The binder covers a surface of octanoyltransferase, from Pseudomonadota, where the start of a helix, neighboring strands and several loops come together. Valines, a leucine and a proline form a nonpolar patch there, bordered by arginines, aspartates and glycine-rich loops.

Target sequence: MARQQSFTAARTPATRDELWWLEHDPVFTLGQAGRAEHILAPGDIPVLQSDRGGQVTYHGPGQLVGYLLLDVRRLGIGVRALVSAIENAVIHVLGDWGLEASARTDAPGVYVDGAKIAALGLRVRRGCSYHGLALNVNMDLEPFARINPCGMAGLAVTQLADLGAPTDMALIRPALTAALARELGYPT

Starting design, a helical minibinder of 93 residues: GIEEAVEFLRKVLKKYDPKDGKVRITKDEAKRLIRVAEDYVKFAKKNGDDDAERHEEALESLYRQYKRNEIEAEDGIYKVDDNVVLFFLLGMQ

Predicted complex (target, then binder):
């Protein structure tokens, strides 16, 4: 069951951009391109089909999941610029906490010392993005070893807790919201 | 399969130049890119993916860019818009 904590970033009556923050109970999800054979050993963790784009991933308590519903045509930016803005928002927040994080041109996400700390899923429909951002805060990382996402086999993962950074969701959500707003050109 | 396609798209994206927003690839790589995009558009349409129309538009852009490069490419290097390649990668992941 997802624990939903949501924020609406409506800027005008004609504009309904939204940002939702939430955490999930343990779950493997298959995106619309996902295949069940990419889950090697699910154990007791349920496997659910999702309407998001992409392949297989894992969510669980202590991972901060964000859904960004944005009108990219009104923002006037391309796919690379949107992905980079989200990555830079995360990198900026992590930098404020003393972590040197980076992005990769060939693998959307945020990395610390080569280990993935945040995953990005992006879907664009009629100029609006449905976007999943998942930041690993203080979670059980073992389930990631049970999946083999397309092209991502053997990728190390990390999290804020393992790097000595803040793990309080009440601090993290506002920091990320502000950084995202800044990178995407919303009033702060 | 799809795993090989994703691996190829990542190889292409490593050739990204932020100065002009293009990837620089060979003619053969551009042909393969188009085949990968065609296969994905078929897949997305078959599965009722809401993004299928947007990916179809992206495929048409790839056709136009390929045609332009047949005339304009220098030293066998095709320049292709990174946004389009990344859009297909995100659809497949």
């Amino acid at each position: 069951m997802a624990r939903q904590q949501s924020f609406t970033a409506a800027r005008t009556p004609a504009t309904r951009d939204e940002l939702w923050w939430l955490e999930h109970d343990p779950v493997f999800t298959l995106g619309q391109a996902g295949r069940a054979e990419h889950i090697l050993a699910p154990g007791d963790i349920p496997v659910l089909q999702s309407d998001r784009g992409g392949q297989v991933t894992y969510h669980g308590p202590g991972q901060l999941v964000g859904y960004l519903l944005l009108d990219v045509r009104r923002l006037g930016i391309g796919v690379r610029a949107l992905v980079s803005a989200i990555e830079n928002a995360v990198i900026h927040v992590l930098g404020d906490w003393g972590l040197e994080a980076s992005a990769r041109t060939d693998a959307p996400g945020v990395y610390v010392d080569g280990a993935k700390i945040a995953a990005l899923g992006l879907r664009v429909r009629r100029g609006c993005s449905y976007h999943g951002l998942a930041l690993n805060v203080n979670m059980d990382l073992e389930p990631f070893a049970r999946i083999n996402p397309c092209g991502m086999a053997g990728l190390a993962v990390t999290q804020l807790a393992d790097l000595g950074a803040p793990t309080d969701m009440a601090l993290i959500r506002p920091a990320l919201t502000a950084a995202l707003a800044r990178e995407l050109g919303y009033p702060t | 399969g799809i795993e090989e396609a994703v691996e190829f798209l990542r190889k292409v994206l490593k050739k990204y130049d932020p100065k002009d927003g293009k990837v620089r690839i060979t003619k053969d790589e551009a042909k393969r890119l188009i085949r990968v995009a065609e296969d994905y558009v078929k897949f997305a349409k078959k599965n009722g993916d809401d993004d299928a129309e947007r990916h179809e538009e992206a495929l048409e852009s790839l056709y136009r860019q390929y045609k332009r490069n047949e005339i304009e490419a220098e030293d066998g290097i095709y320049k292709v818009d990174d946004n389009v390649v990344l859009f297909f990668l995100l659809g497949m992941q």

All structures and outcomes here are computed predictions, untested by experiment. Each variant is made from the best design so far, and mutations always refer to the binder.

## Variant 1: R32E and D82E

Together, R32E in helix 2 and D82E in helix 4 sharply decrease predicted affinity. In the starting design, R32 has no steady target contact, while D82 forms a salt bridge with target R80. The variant cannot be placed reliably, so contacts cannot tell us whether the charge reversal or the longer acid is responsible.

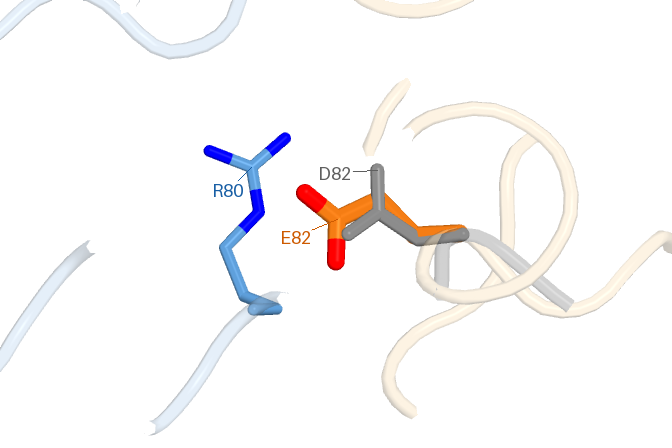
D82E beside target R80, overlaid on the earlier pose, with the old side chain gray, the new one orange and target residues blue. Each close-up shows one of several predicted models, with close polar atoms joined by dashes; the text counts only contacts that most of the models share.

## Variant 2: R10H

With R10H in helix 1, the design is expected to be a much weaker binder. R10 lies against target D106 and M152 and hydrogen bonds to the D106 backbone. With histidine, no dependable binding arrangement emerges. Being shorter and usually neutral, it probably cannot replace arginine's reach toward this loop.

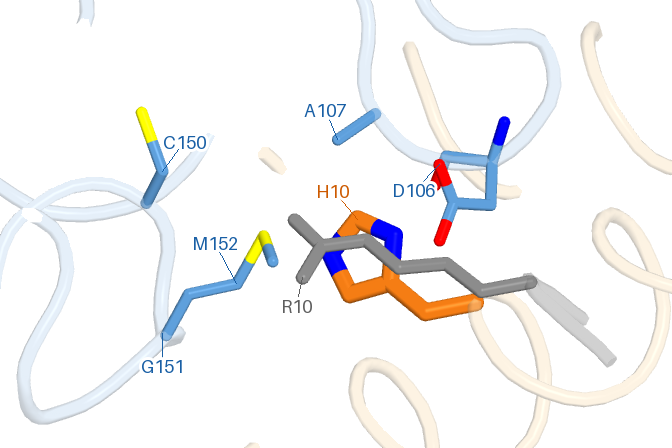
R10H with target D106, A107, C150, G151 and M152.

## Variant 3: L86F and M92Q

The helix 4 pair L86F and M92Q is predicted to destabilize the complex severely. L86 nestles among target V79, R80, V83 and P108, whereas M92 only grazes target A33, G54 and Q55. A rigid aromatic ring may fit poorly in leucine's place, but the variant's position is uncertain and neither mutation is tested alone.

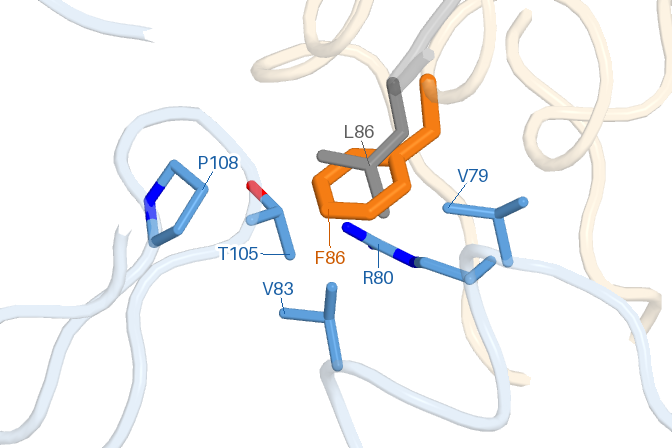
L86F among target V79, R80, V83, T105 and P108.

## Variant 4: Y16Q and F43R

Combining Y16Q, in the loop after helix 1, with F43R in helix 2 gives a design far inferior by the score. The original rings rest on target T105 and A33, respectively. Flexible polar side chains may pack less well at either site, though the model offers no trustworthy complex in which to check this.

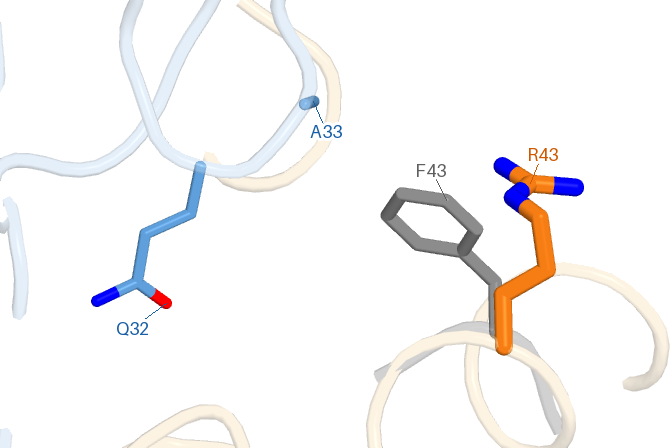
F43R near target Q32 and A33, overlaid on the earlier pose.

## Variant 5: I2L and D50E

Predicted affinity decreases with I2L in helix 1 and D50E in the loop after helix 2. Beforehand, I2 touches target A33 and D50 makes a salt bridge with target R125. Both replacements preserve chemical character while altering shape or length, yet the binder's placement becomes uncertain. Even conservative mutations can carry a cost.

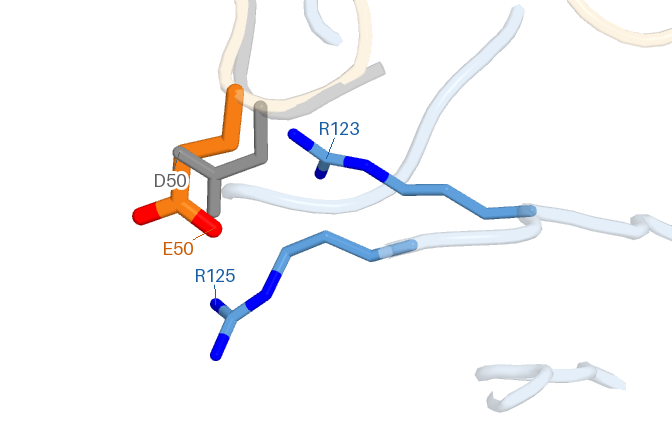
D50E near target R123 and R125, overlaid on the earlier pose.

## Variant 6: D50A

D50A alone leaves predicted affinity essentially unchanged. Alanine gives up the packing and salt bridge with target R125 and finds no steady partner, and binder L90 loses contact with target L122. The bridge apparently contributes little overall, as can happen when water competes for both charges. The starting design remains the best so far.

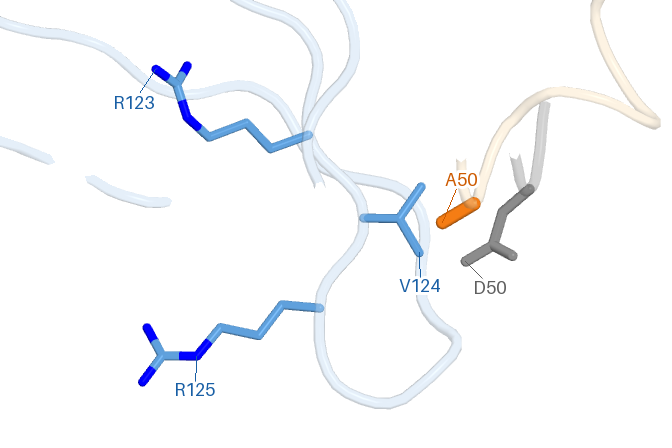
D50A with target R123, V124 and R125.

## Variant 7: N83T and M92N

Placing N83T and M92N in helix 4 is expected to yield a far weaker binder. N83 originally hydrogen bonds to the backbone of target R80, while M92 makes only glancing contact. Shorter, branched threonine might miss that backbone, but without a reliable arrangement, a cost from M92N remains possible too.

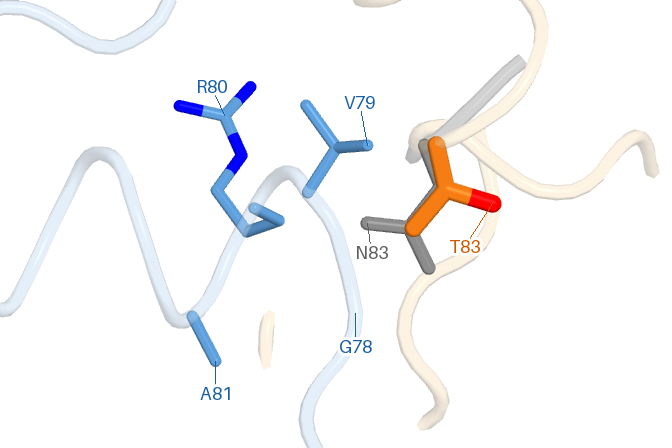
N83T beside target G78, V79, R80 and A81.

## Variant 8: I2M and D49A

With I2M in helix 1 and D49A in the loop after helix 2, predicted affinity increases. M2 keeps isoleucine's contact with target A33. Position 49 exchanges a salt bridge to target R123 for packing against target Q32. Next door, binder D50 loses its bridge to target R125 and gains a backbone-to-backbone hydrogen bond with target D51.

The loop may sit more comfortably with a small neutral residue, or flexible methionine may fit better; the pair does not separate these ideas. Both mutations are carried forward.

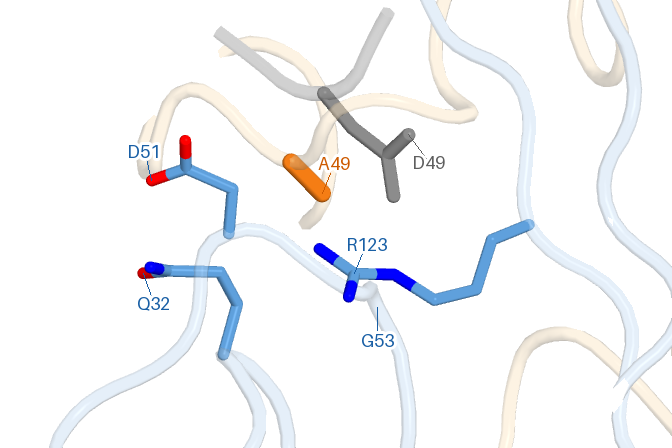
D49A with target Q32, D51, G53 and R123.

## Variant 9: N47Y and N83W

N47Y in helix 2 and N83W in helix 4 are predicted to destabilize the complex greatly. In the best design so far, N47 merely brushes target Q32, but N83 sits against target G78 and hydrogen bonds to the backbone of V79 and R80. Tryptophan may be too bulky for this close approach to a helix end, although the variant's own contacts are unresolved.

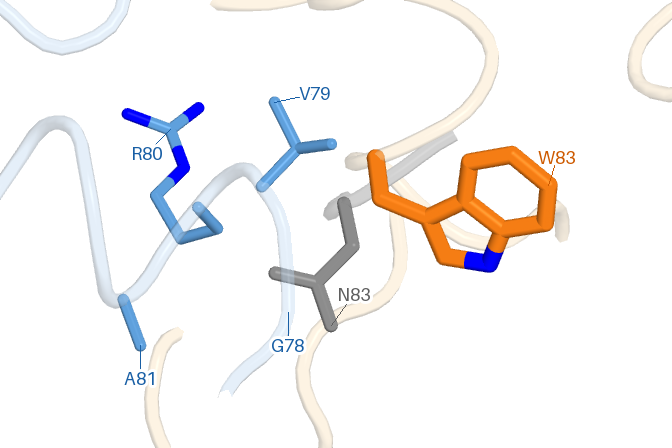
N83W beside target G78, V79, R80 and A81.

## Variant 10: D82P and M92Q

A large decrease in predicted affinity follows D82P and M92Q in helix 4. Proline cannot form aspartate's salt bridge with target R80, and it restricts the backbone. No convincing complex is obtained. M92Q also appears in variant 3, so the lightly contacting methionine could matter as well, perhaps to the binder's own fold.

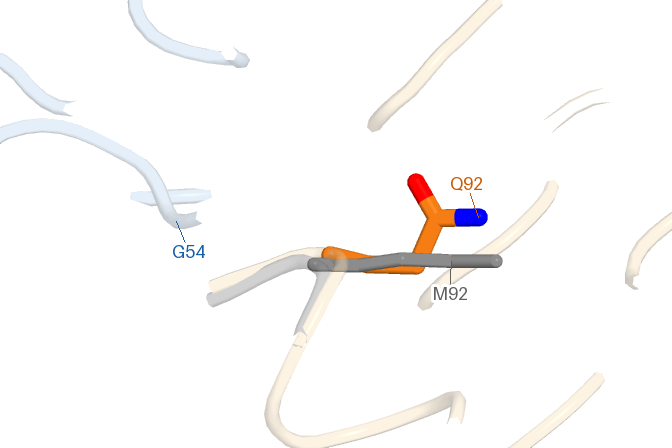
M92Q near target G54, overlaid on the earlier pose.

## Variant 11: Y16H

The single loop mutation Y16H is far inferior by the score. In the best design so far, Y16 lies against both R80 and T105 of the target; with histidine, the binder has no well-defined position. Aromaticity alone seems insufficient, and tyrosine's larger face or its hydroxyl may be what suits this site.

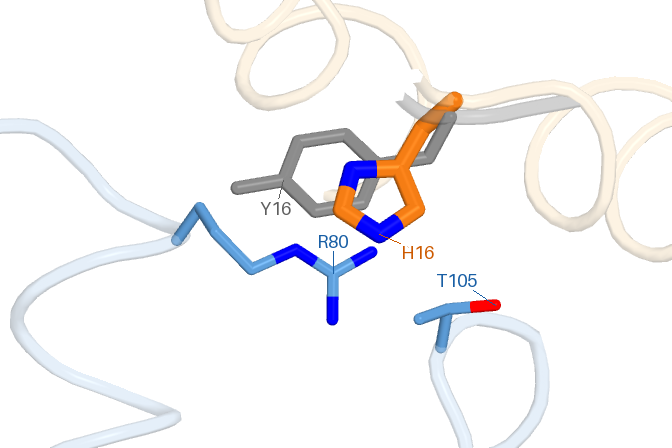
Y16H with target R80 and T105, overlaid on the earlier pose.

## Variant 12: Y16R and D50Y

Changing two loops through Y16R and D50Y is expected to make a much weaker binder. Arginine would bring a positive charge close to target R80, where tyrosine packs. Meanwhile D50, which by now bridges to target R123, loses its charge. Either could hurt, but the new contacts cannot be assigned. Y16H has already shown that replacing Y16 alone can be costly.

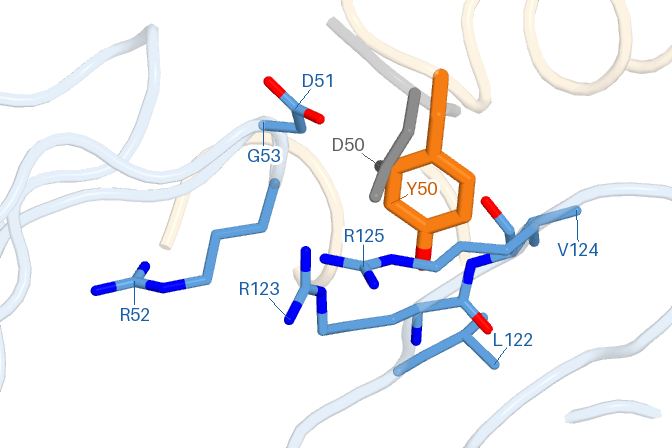
D50Y near target D51, R123, V124 and R125, overlaid on the earlier pose.

## Variant 13: Y16Q and L86Y

Y16Q in the loop and L86Y in helix 4 decrease predicted affinity steeply. One removes the ring lying on target R80 and T105. The other brings a bulky ring with a polar tip to leucine's place among target V79, V83 and P108. The binding geometry is unclear, but the outcome agrees with earlier variants at both positions.

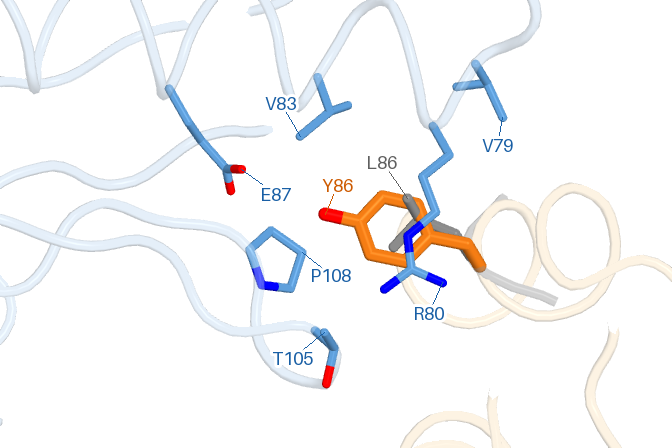
L86Y among target V79, R80, V83, E87, T105 and P108.

## Variant 14: K14R and N83D

K14R in helix 1 and N83D in helix 4 are predicted to stabilize the complex. R14 retains lysine's packing against target D106 and adds a salt bridge to it. D83 still touches target G78 and bonds to the R80 backbone, although the bond to V79 is absent, as is the one from binder L13 to target T105.

Unlike threonine or tryptophan, aspartate preserves asparagine's shape, and its charge may suit the exposed backbone NH groups at the start of the target helix. Either mutation could supply the gain, and both are kept.

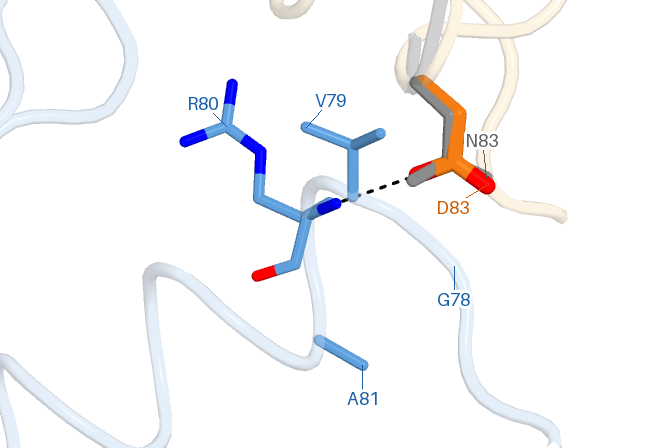
N83D beside target G78, V79, R80 and A81.

## Variant 15: R54D

Reversing a charge in helix 3 with R54D gives a design superior by the score. R54 touches target V124 but lies near the like charge of target R73. D54 instead rests against target R125 and hydrogen bonds to the R126 backbone. An acid plausibly suits this arginine-rich edge by relieving repulsion.

Elsewhere, binder D51 gains a salt bridge with target R123, D50 bonds to target Q5, and L13 regains its bond to target T105. Binder D50 loses its backbone bond to target D51, and F87 and L90 lose contact with target L122. R54D joins the best design so far.

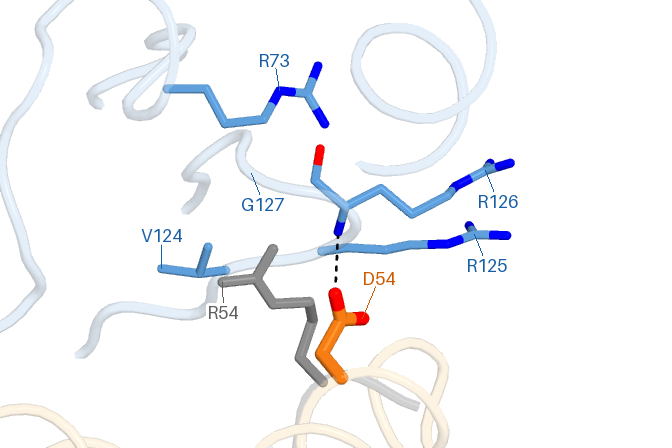
R54D with target R73, V124, R125, R126 and G127.

## Variant 16: D82E and F87Q

With D82E and F87Q in helix 4, predicted affinity decreases greatly. E82 maintains the salt bridge with target R80 and also packs against it. Q87, however, only skims target V79, where phenylalanine covers both V79 and V124. Binder Y16 loses contact with target R80, and the hydrogen bonds from L13 to target T105 and D50 to target Q5 disappear. Lost nonpolar packing is a likely cause, though D82E, also present in variant 1, may contribute.

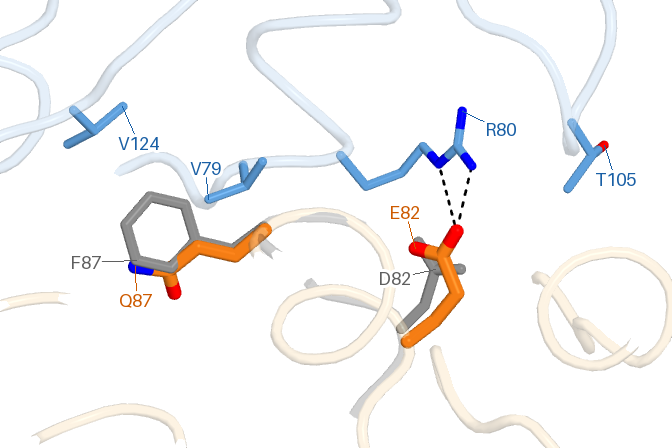
D82E and F87Q with target V79, R80, T105 and V124.

## What the target wants

The best design overall is variant 15, carrying I2M, K14R, D49A, R54D and N83D. Its interface is modelled with confidence, and it is expected to be a much stronger binder than the start.

Final sequence: GMEEAVEFLRKVLRKYDPKDGKVRITKDEAKRLIRVAEDYVKFAKKNGADDAEDHEEALESLYRQYKRNEIEAEDGIYKVDDDVVLFFLLGMQ

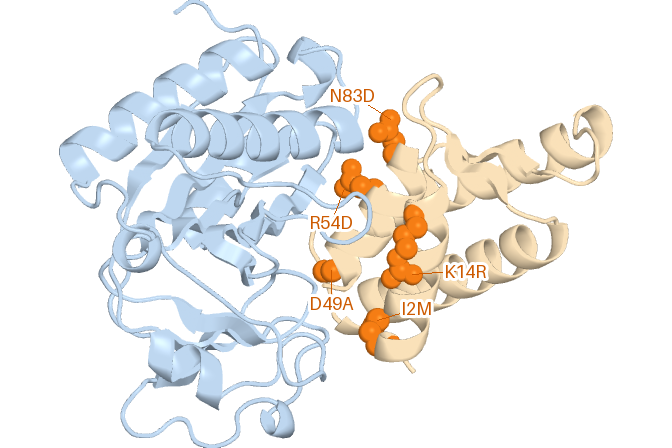
The final complex, with the target pale blue, the binder pale orange and side chains that differ from the start as orange spheres.

The predictions favor a nonpolar face on helix 4, with L86, F87, L89 and L90 covering target V79, V83, P108 and V124. Beside it, they favor short acids: D82 for target R80 and D83 for the backbone at the start of the target helix. Long, basic R10 and R14 engage target D106, while Y16 spans target R80 and T105. Along the target's R123 to R126 edge, the preferred design offers acidic D51 and D54, and near target Q32 and A33 it presents nonpolar M2, F43 and A49. Position 50 tolerates alanine, at least in the starting design.

Single mutations argue against histidine at 10 or 16 and arginine at 54. With less certainty, since the evidence comes from pairs, the predictions also disfavor aromatic rings at 86, a polar residue at 87, threonine or tryptophan at 83, and replacing F43, D82 or M92.